The target is the transcription regulator PadR N-terminal domain-containing protein from Candidatus Aminicenantes bacterium.

Target sequence: MRREMTYLSRIEEILLLAIWKLKENAYGIAIRRQVEKDTGISWLSEAIYAPLSRLKDKGYVTSIKAQRSTEKGGRPRIYYQLSPSGLGKLASLQKVNQSLWEGVPDLKKAAENG

Starting nanobody, numbered sequentially along the chain: QVQLVETGGGLVQPGGSLRLSCTASGFDFSGYWGTWYRQAPGKQRELVAVISSSGGITNYTDSVRGRFTISRDNTKNMVYLQMNSLKPEDTAVYYCNVRGLDSWGQGTQVTVSS

The two are predicted to dock like this:
């Protein structure tokens, strides 16, 4: 059986990166804020949660209800994590991205001259 | 190759205590949320406790809350489960893992009986 490399949509890759950057603090609102910070775009909740659900279906992301042990009266939140396969996928995409950009000069400079 | 080893199980009387330990080889727990599951005869494996990568965020299934404490030592690549006030209903094989990992150890038997 031939296994094809599956590329993620742009928002799916951005979400994996946001979850990784947030470490153990990747809960709903934090993820949306991280995506807005990383892209400079304000995203509707539907534009975030649908791709997040697809990443869970693919096994790249898991979620669990948990709470900080140090918070008084703290309420559980749903935290998201990269699975081992999700981290592996992100690392593979990082390598592909490095390859795609290899040999490309400073495009800002090229755009300013042309 | 990933290997998970659970230790510390045994036979105890109701009200007793046990401390379970989990080690991994071929896999580094420190970047992932640690988990404990249990499986009683004829039942499906159920999540018992979860701990974030740094140890600051936890949760427990309702039947063990206040009696069990999950902890970790990332310098030793270990996750622990302290089980106090044990009940016959806690009798099961206990397994450690991380969310989304498809490898399992042999588990450690906990039997609570008078």

None of these binders has been made or tested, so all structures and binding effects are predictions.

The first round makes Leu101Phe in the binder's CDR3, where the leucine rests against target Pro84. The mutation is predicted to weaken binding greatly. Phenylalanine still meets Pro84, so the contacts do not explain the drop; a rigid ring may simply fit less well.

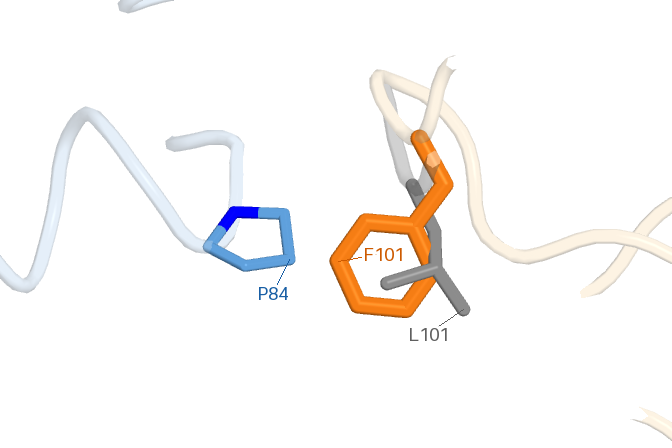
Leu101Phe beside target Pro84, with the old side chain in gray, the new one in orange and the target in blue. Only one of the repeated predictions is pictured each time, with dashes for its possible hydrogen bonds; only those that persist from model to model count as bonds in the text.

Next door, Gly100Phe replaces a glycine that only grazes target Thr62, Ser83 and Pro84. The variant ranks worse than the start. The new ring lies against Pro84, but binder Phe27, Tyr32 and Leu101 all lose that proline, suggesting that added bulk displaces its existing partners.

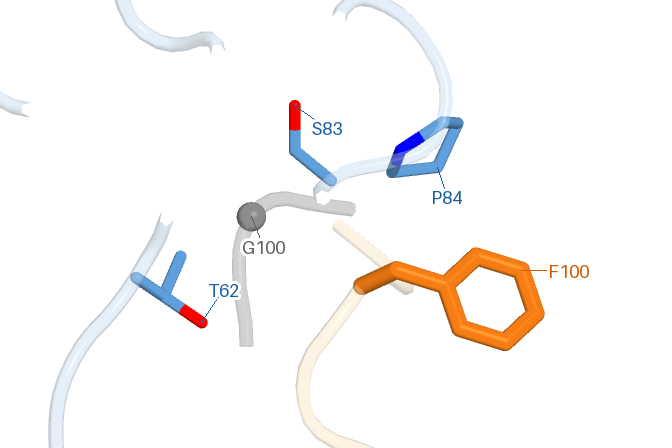
Gly100Phe with target Thr62, Ser83 and Pro84.

Round three pairs Gly56Lys with Ile57Thr in CDR2. The glycine's backbone hydrogen-bonds to target Ser69, while the isoleucine nestles among target Glu24, Ala66, Gln67, Arg68 and Tyr79. Together they are expected to reduce affinity sharply. No reliable bound arrangement emerges, and this round alone cannot divide the blame.

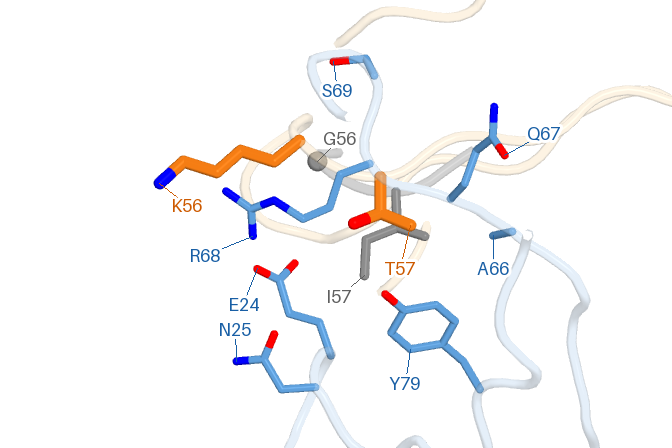
Gly56Lys and Ile57Thr with target Glu24, Ala66 to Ser69, and Tyr79.

Gly100Arg returns to the CDR3 glycine that skims target Thr62, Ser83 and Pro84. It is predicted to be very damaging. Arginine only brushes target Pro84 and Leu87, while binder Phe27 and Tyr32 lose Pro84 and binder Arg99 loses Thr62. As with phenylalanine, there seems to be too little room for a large side chain.

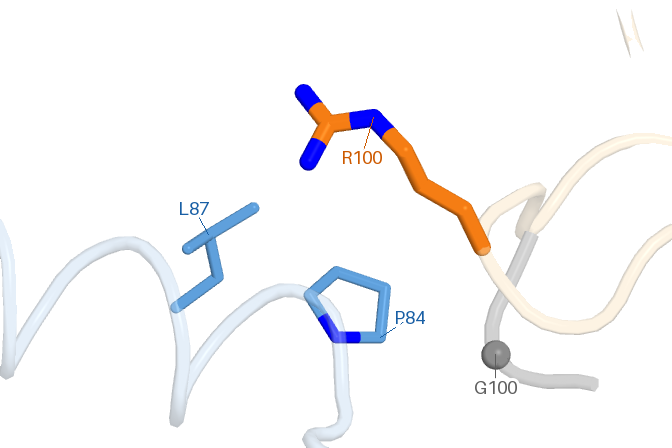
Gly100Arg near target Pro84 and Leu87, with the old binder laid onto the new pose.

In CDR2, Ser52His changes a serine that touches and hydrogen-bonds to target Glu24. This design ranks far worse. Histidine still touches Glu24 but bonds to target Asn25 instead, and the binder shifts. Its Trp33 gains a bond to the Glu24 backbone but leaves target Gln81, and its Asp102 meets target Pro84 as its Phe27 and Tyr32 let go. The ring probably cannot reproduce serine's compact fit.

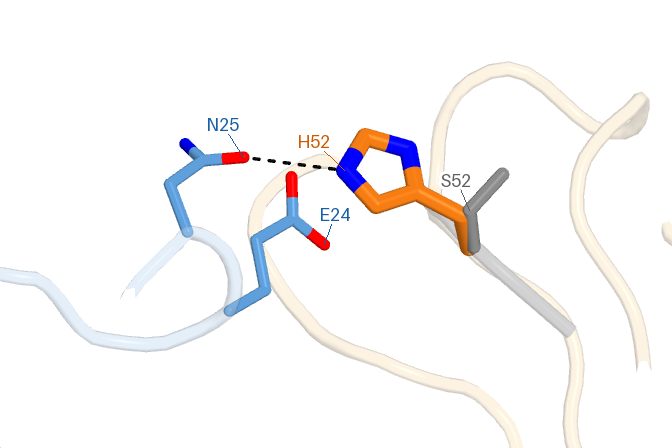
Ser52His near target Glu24 and Asn25, with the old binder laid onto the new pose.

Round six combines Ser52Asn and Ile57Asn, altering that same partner of target Glu24 and the isoleucine beside target Ala66 and Tyr79. Binding is predicted to weaken severely. The binder cannot be placed with confidence; a disturbed hydrogen bond, lost nonpolar surface or both could be responsible.

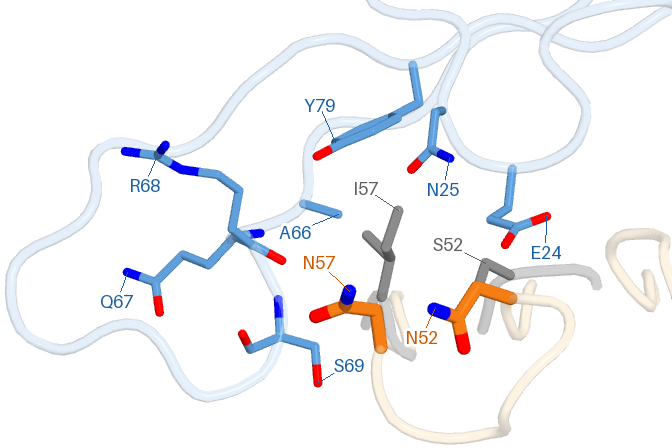
Ser52Asn and Ile57Asn with target Glu24, Asn25, Ala66 to Ser69, and Tyr79.

Gly55Ala adds a methyl group to a CDR2 residue at the fringe of target Glu24. The mutation is predicted to be harmless, though no improvement, and is not kept. Alanine's contact is just as faint, which probably explains the indifference.

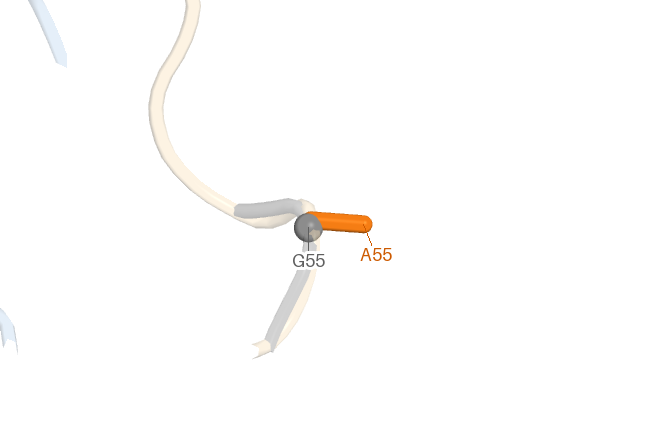
Gly55Ala, with no target residue close enough to be drawn.

In CDR1, Tyr32Lys removes a ring that leans on target Pro84. Affinity is expected to fall. Lysine finds no lasting partner, binder Phe27 and Leu101 lose Pro84, and binder Arg99 trades target Thr62 for Ile64. Aromatic rings pack well against proline, and this one may steady its neighbors too.

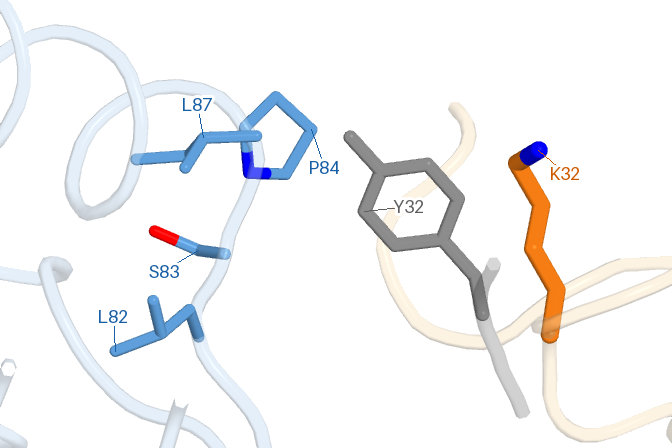
Tyr32Lys with target Leu82, Ser83, Pro84 and Leu87.

Leu101Met revisits the CDR3 leucine on target Pro84. It is predicted to be tolerated, with no gain, so leucine stays. Methionine preserves the contact, and its flexible chain presumably adapts where phenylalanine's ring does not.

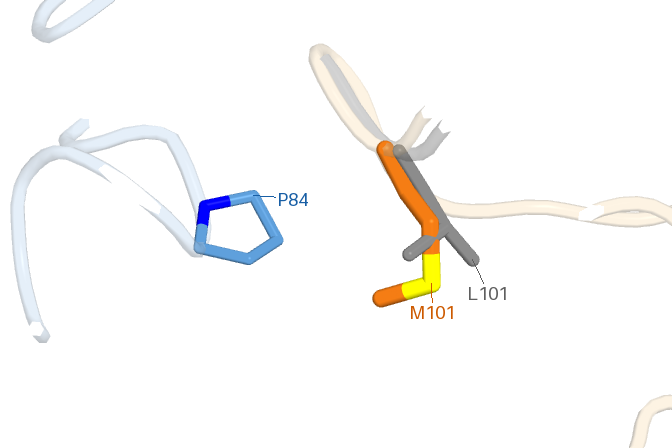
Leu101Met beside target Pro84.

Round ten makes Phe27Thr and Trp33Thr in CDR1. The phenylalanine touches target Pro84, and the tryptophan spans target Glu24, Ile64, Ala66, Tyr79 and Gln81. The pair is predicted to be very harmful. No dependable complex is modelled, plausibly because small threonines cannot cover the same surface.

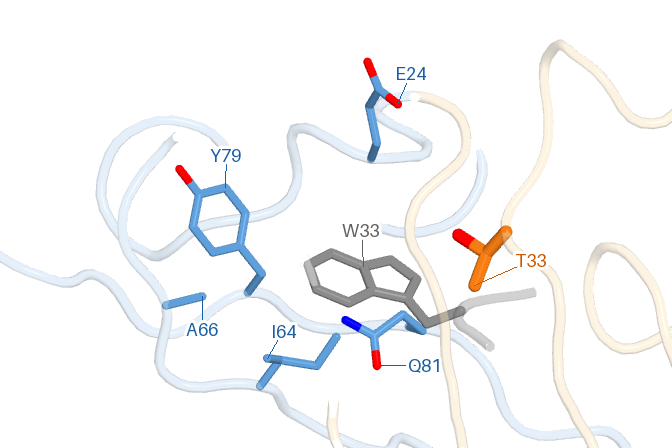
Trp33Thr with target Glu24, Ile64, Ala66, Tyr79 and Gln81.

Trp33Ser changes only the tryptophan lying across the target's Ile64 and Tyr79 patch. It ranks far worse than the start. The binder's placement is again uncertain, suggesting that a large side chain here anchors the interface.

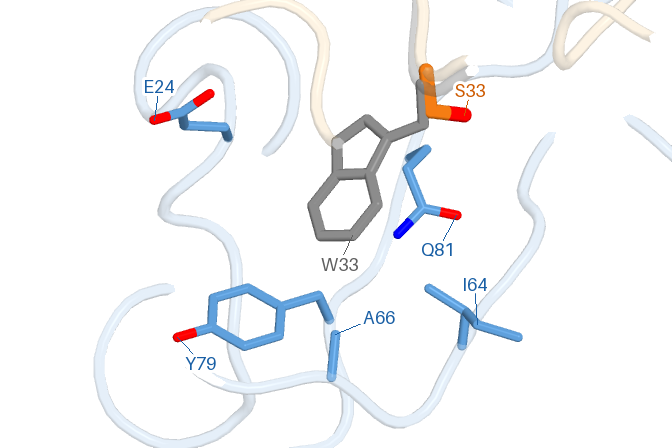
Trp33Ser laid onto the earlier design's pose, near target Glu24, Ile64, Ala66, Tyr79 and Gln81.

Ile57Thr now appears alone, at the CDR2 position touching target Glu24, Tyr79 and Ala66 through Arg68. A large loss of affinity is expected. There is no trustworthy pose to inspect, but threonine is branched like isoleucine while smaller and more polar, so nonpolar bulk probably matters. This mutation could by itself account for round three.

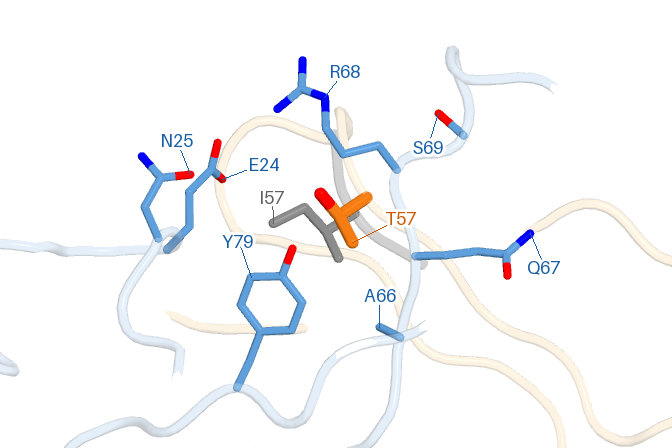
Ile57Thr with target Glu24, Ala66 to Ser69, and Tyr79.

Still working from the starting design, Gly56Glu replaces the CDR2 glycine whose backbone bonds to target Ser69. It is predicted to strengthen binding and gives the best design so far. The backbone bonds persist, and glutamate forms a salt bridge with target Arg68. That attraction apparently outweighs the nearby negative charge of target Glu24.

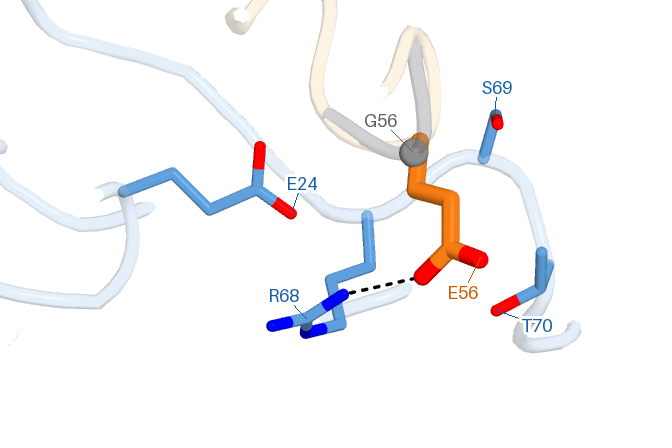
Gly56Glu with target Glu24, Arg68, Ser69 and Thr70.

With binder Glu56 in place, Arg99Pro changes a CDR3 arginine that now touches target Thr62 and Ile64 and hydrogen-bonds to the target's Ser63 backbone. The mutation is predicted to be advantageous and is carried forward. Proline gives up the hydrogen bond but retains Thr62 and Ile64, and binder Val98 reaches target Pro84. The constrained ring may hold the loop in a suitable shape.

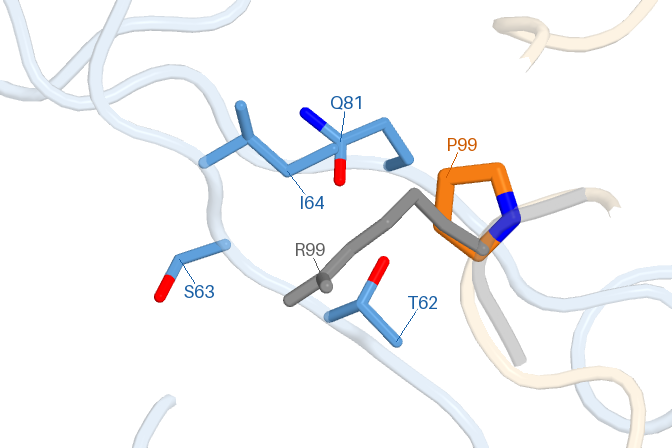
Arg99Pro with target Thr62, Ser63, Ile64 and Gln81.

Round fifteen adds Gly31Tyr and Trp33Phe in CDR1. The glycine has no consistent partner, while the tryptophan here covers target Ile64, Ala66, Tyr79 and Gln81. The pair is expected to enhance affinity, and both are kept. Binder Tyr31 settles against target Trp20, Lys23, Gln81 and Leu82, hydrogen-bonding to the Leu82 backbone. Binder Phe33 exchanges Ala66 for target Glu24, both new residues bond to Gln81 through their backbones, and binder Val98 leaves target Pro84. The wider footprint probably helps, but neither mutation can be credited alone.

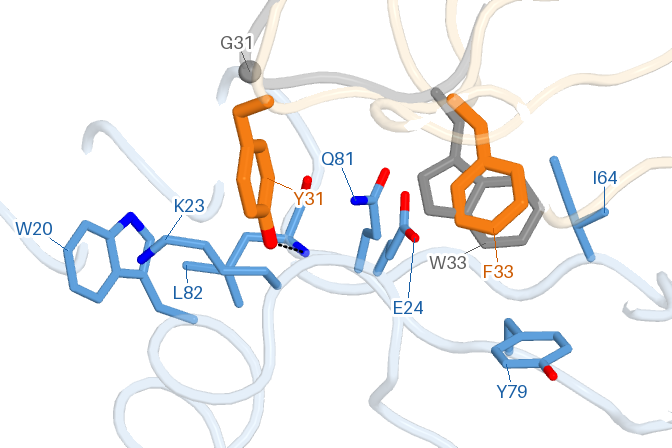
Gly31Tyr and Trp33Phe with target Trp20, Lys23, Glu24, Ile64, Tyr79, Gln81 and Leu82.

Ser53Asp alters a CDR2 serine whose backbone hydrogen-bonds to target Glu24. It ranks worse than the best design so far and is dropped. Aspartate keeps that bond and adds one to target Gln81, but presses its negative charge against Glu24. Binder Tyr31 gains target Leu87 while losing its packing against Lys23 and Gln81 and its bond to Leu82; binder Val98 regains target Pro84. Repulsion and the unsettled tyrosine likely outweigh the gains.

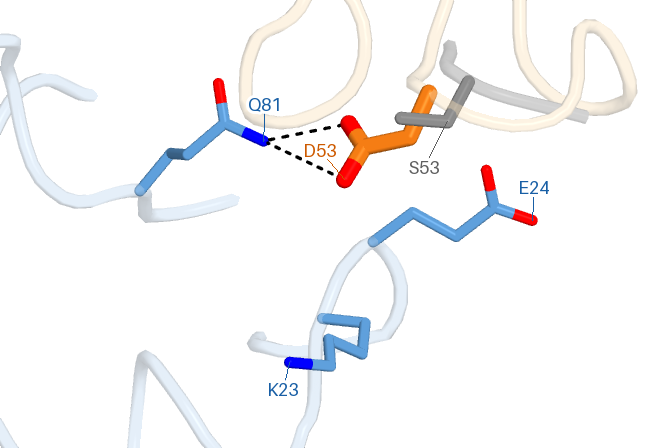
Ser53Asp with target Lys23, Glu24 and Gln81.

The best design overall carries Gly31Tyr, Trp33Phe, Gly56Glu and Arg99Pro. It ranks far better than the start, and its interface is predicted with confidence.

Final sequence: QVQLVETGGGLVQPGGSLRLSCTASGFDFSYYFGTWYRQAPGKQRELVAVISSSGEITNYTDSVRGRFTISRDNTKNMVYLQMNSLKPEDTAVYYCNVPGLDSWGQGTQVTVSS

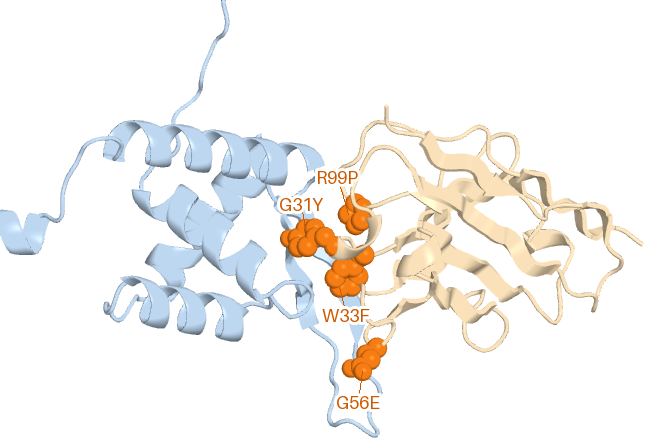
The final complex, with the target in pale blue, the binder in pale orange and side chains that differ from the start as orange spheres.

The predictions favor a binder built around an aromatic ring at position 33, over target Ile64, Tyr79 and Gln81, and isoleucine at 57, against target Ala66 and Tyr79. Small serines at binder positions 52 to 54 hydrogen-bond to target Glu24, while binder Thr58 and Asn59 bond to the backbone of the target strand at Gln67 and Lys65. Target Pro84 suits the binder's Tyr32 and a leucine or methionine at 101.

Around this core, the predictions reward glutamate at 56 facing target Arg68, proline at 99 against target Thr62 and Ile64, and tyrosine at 31 reaching target Trp20, tried only with phenylalanine at 33. They disfavor small polar residues at 33 or 57, bulk at 100, phenylalanine at 101, histidine at 52, lysine at 32, and aspartate at 53 beside target Glu24.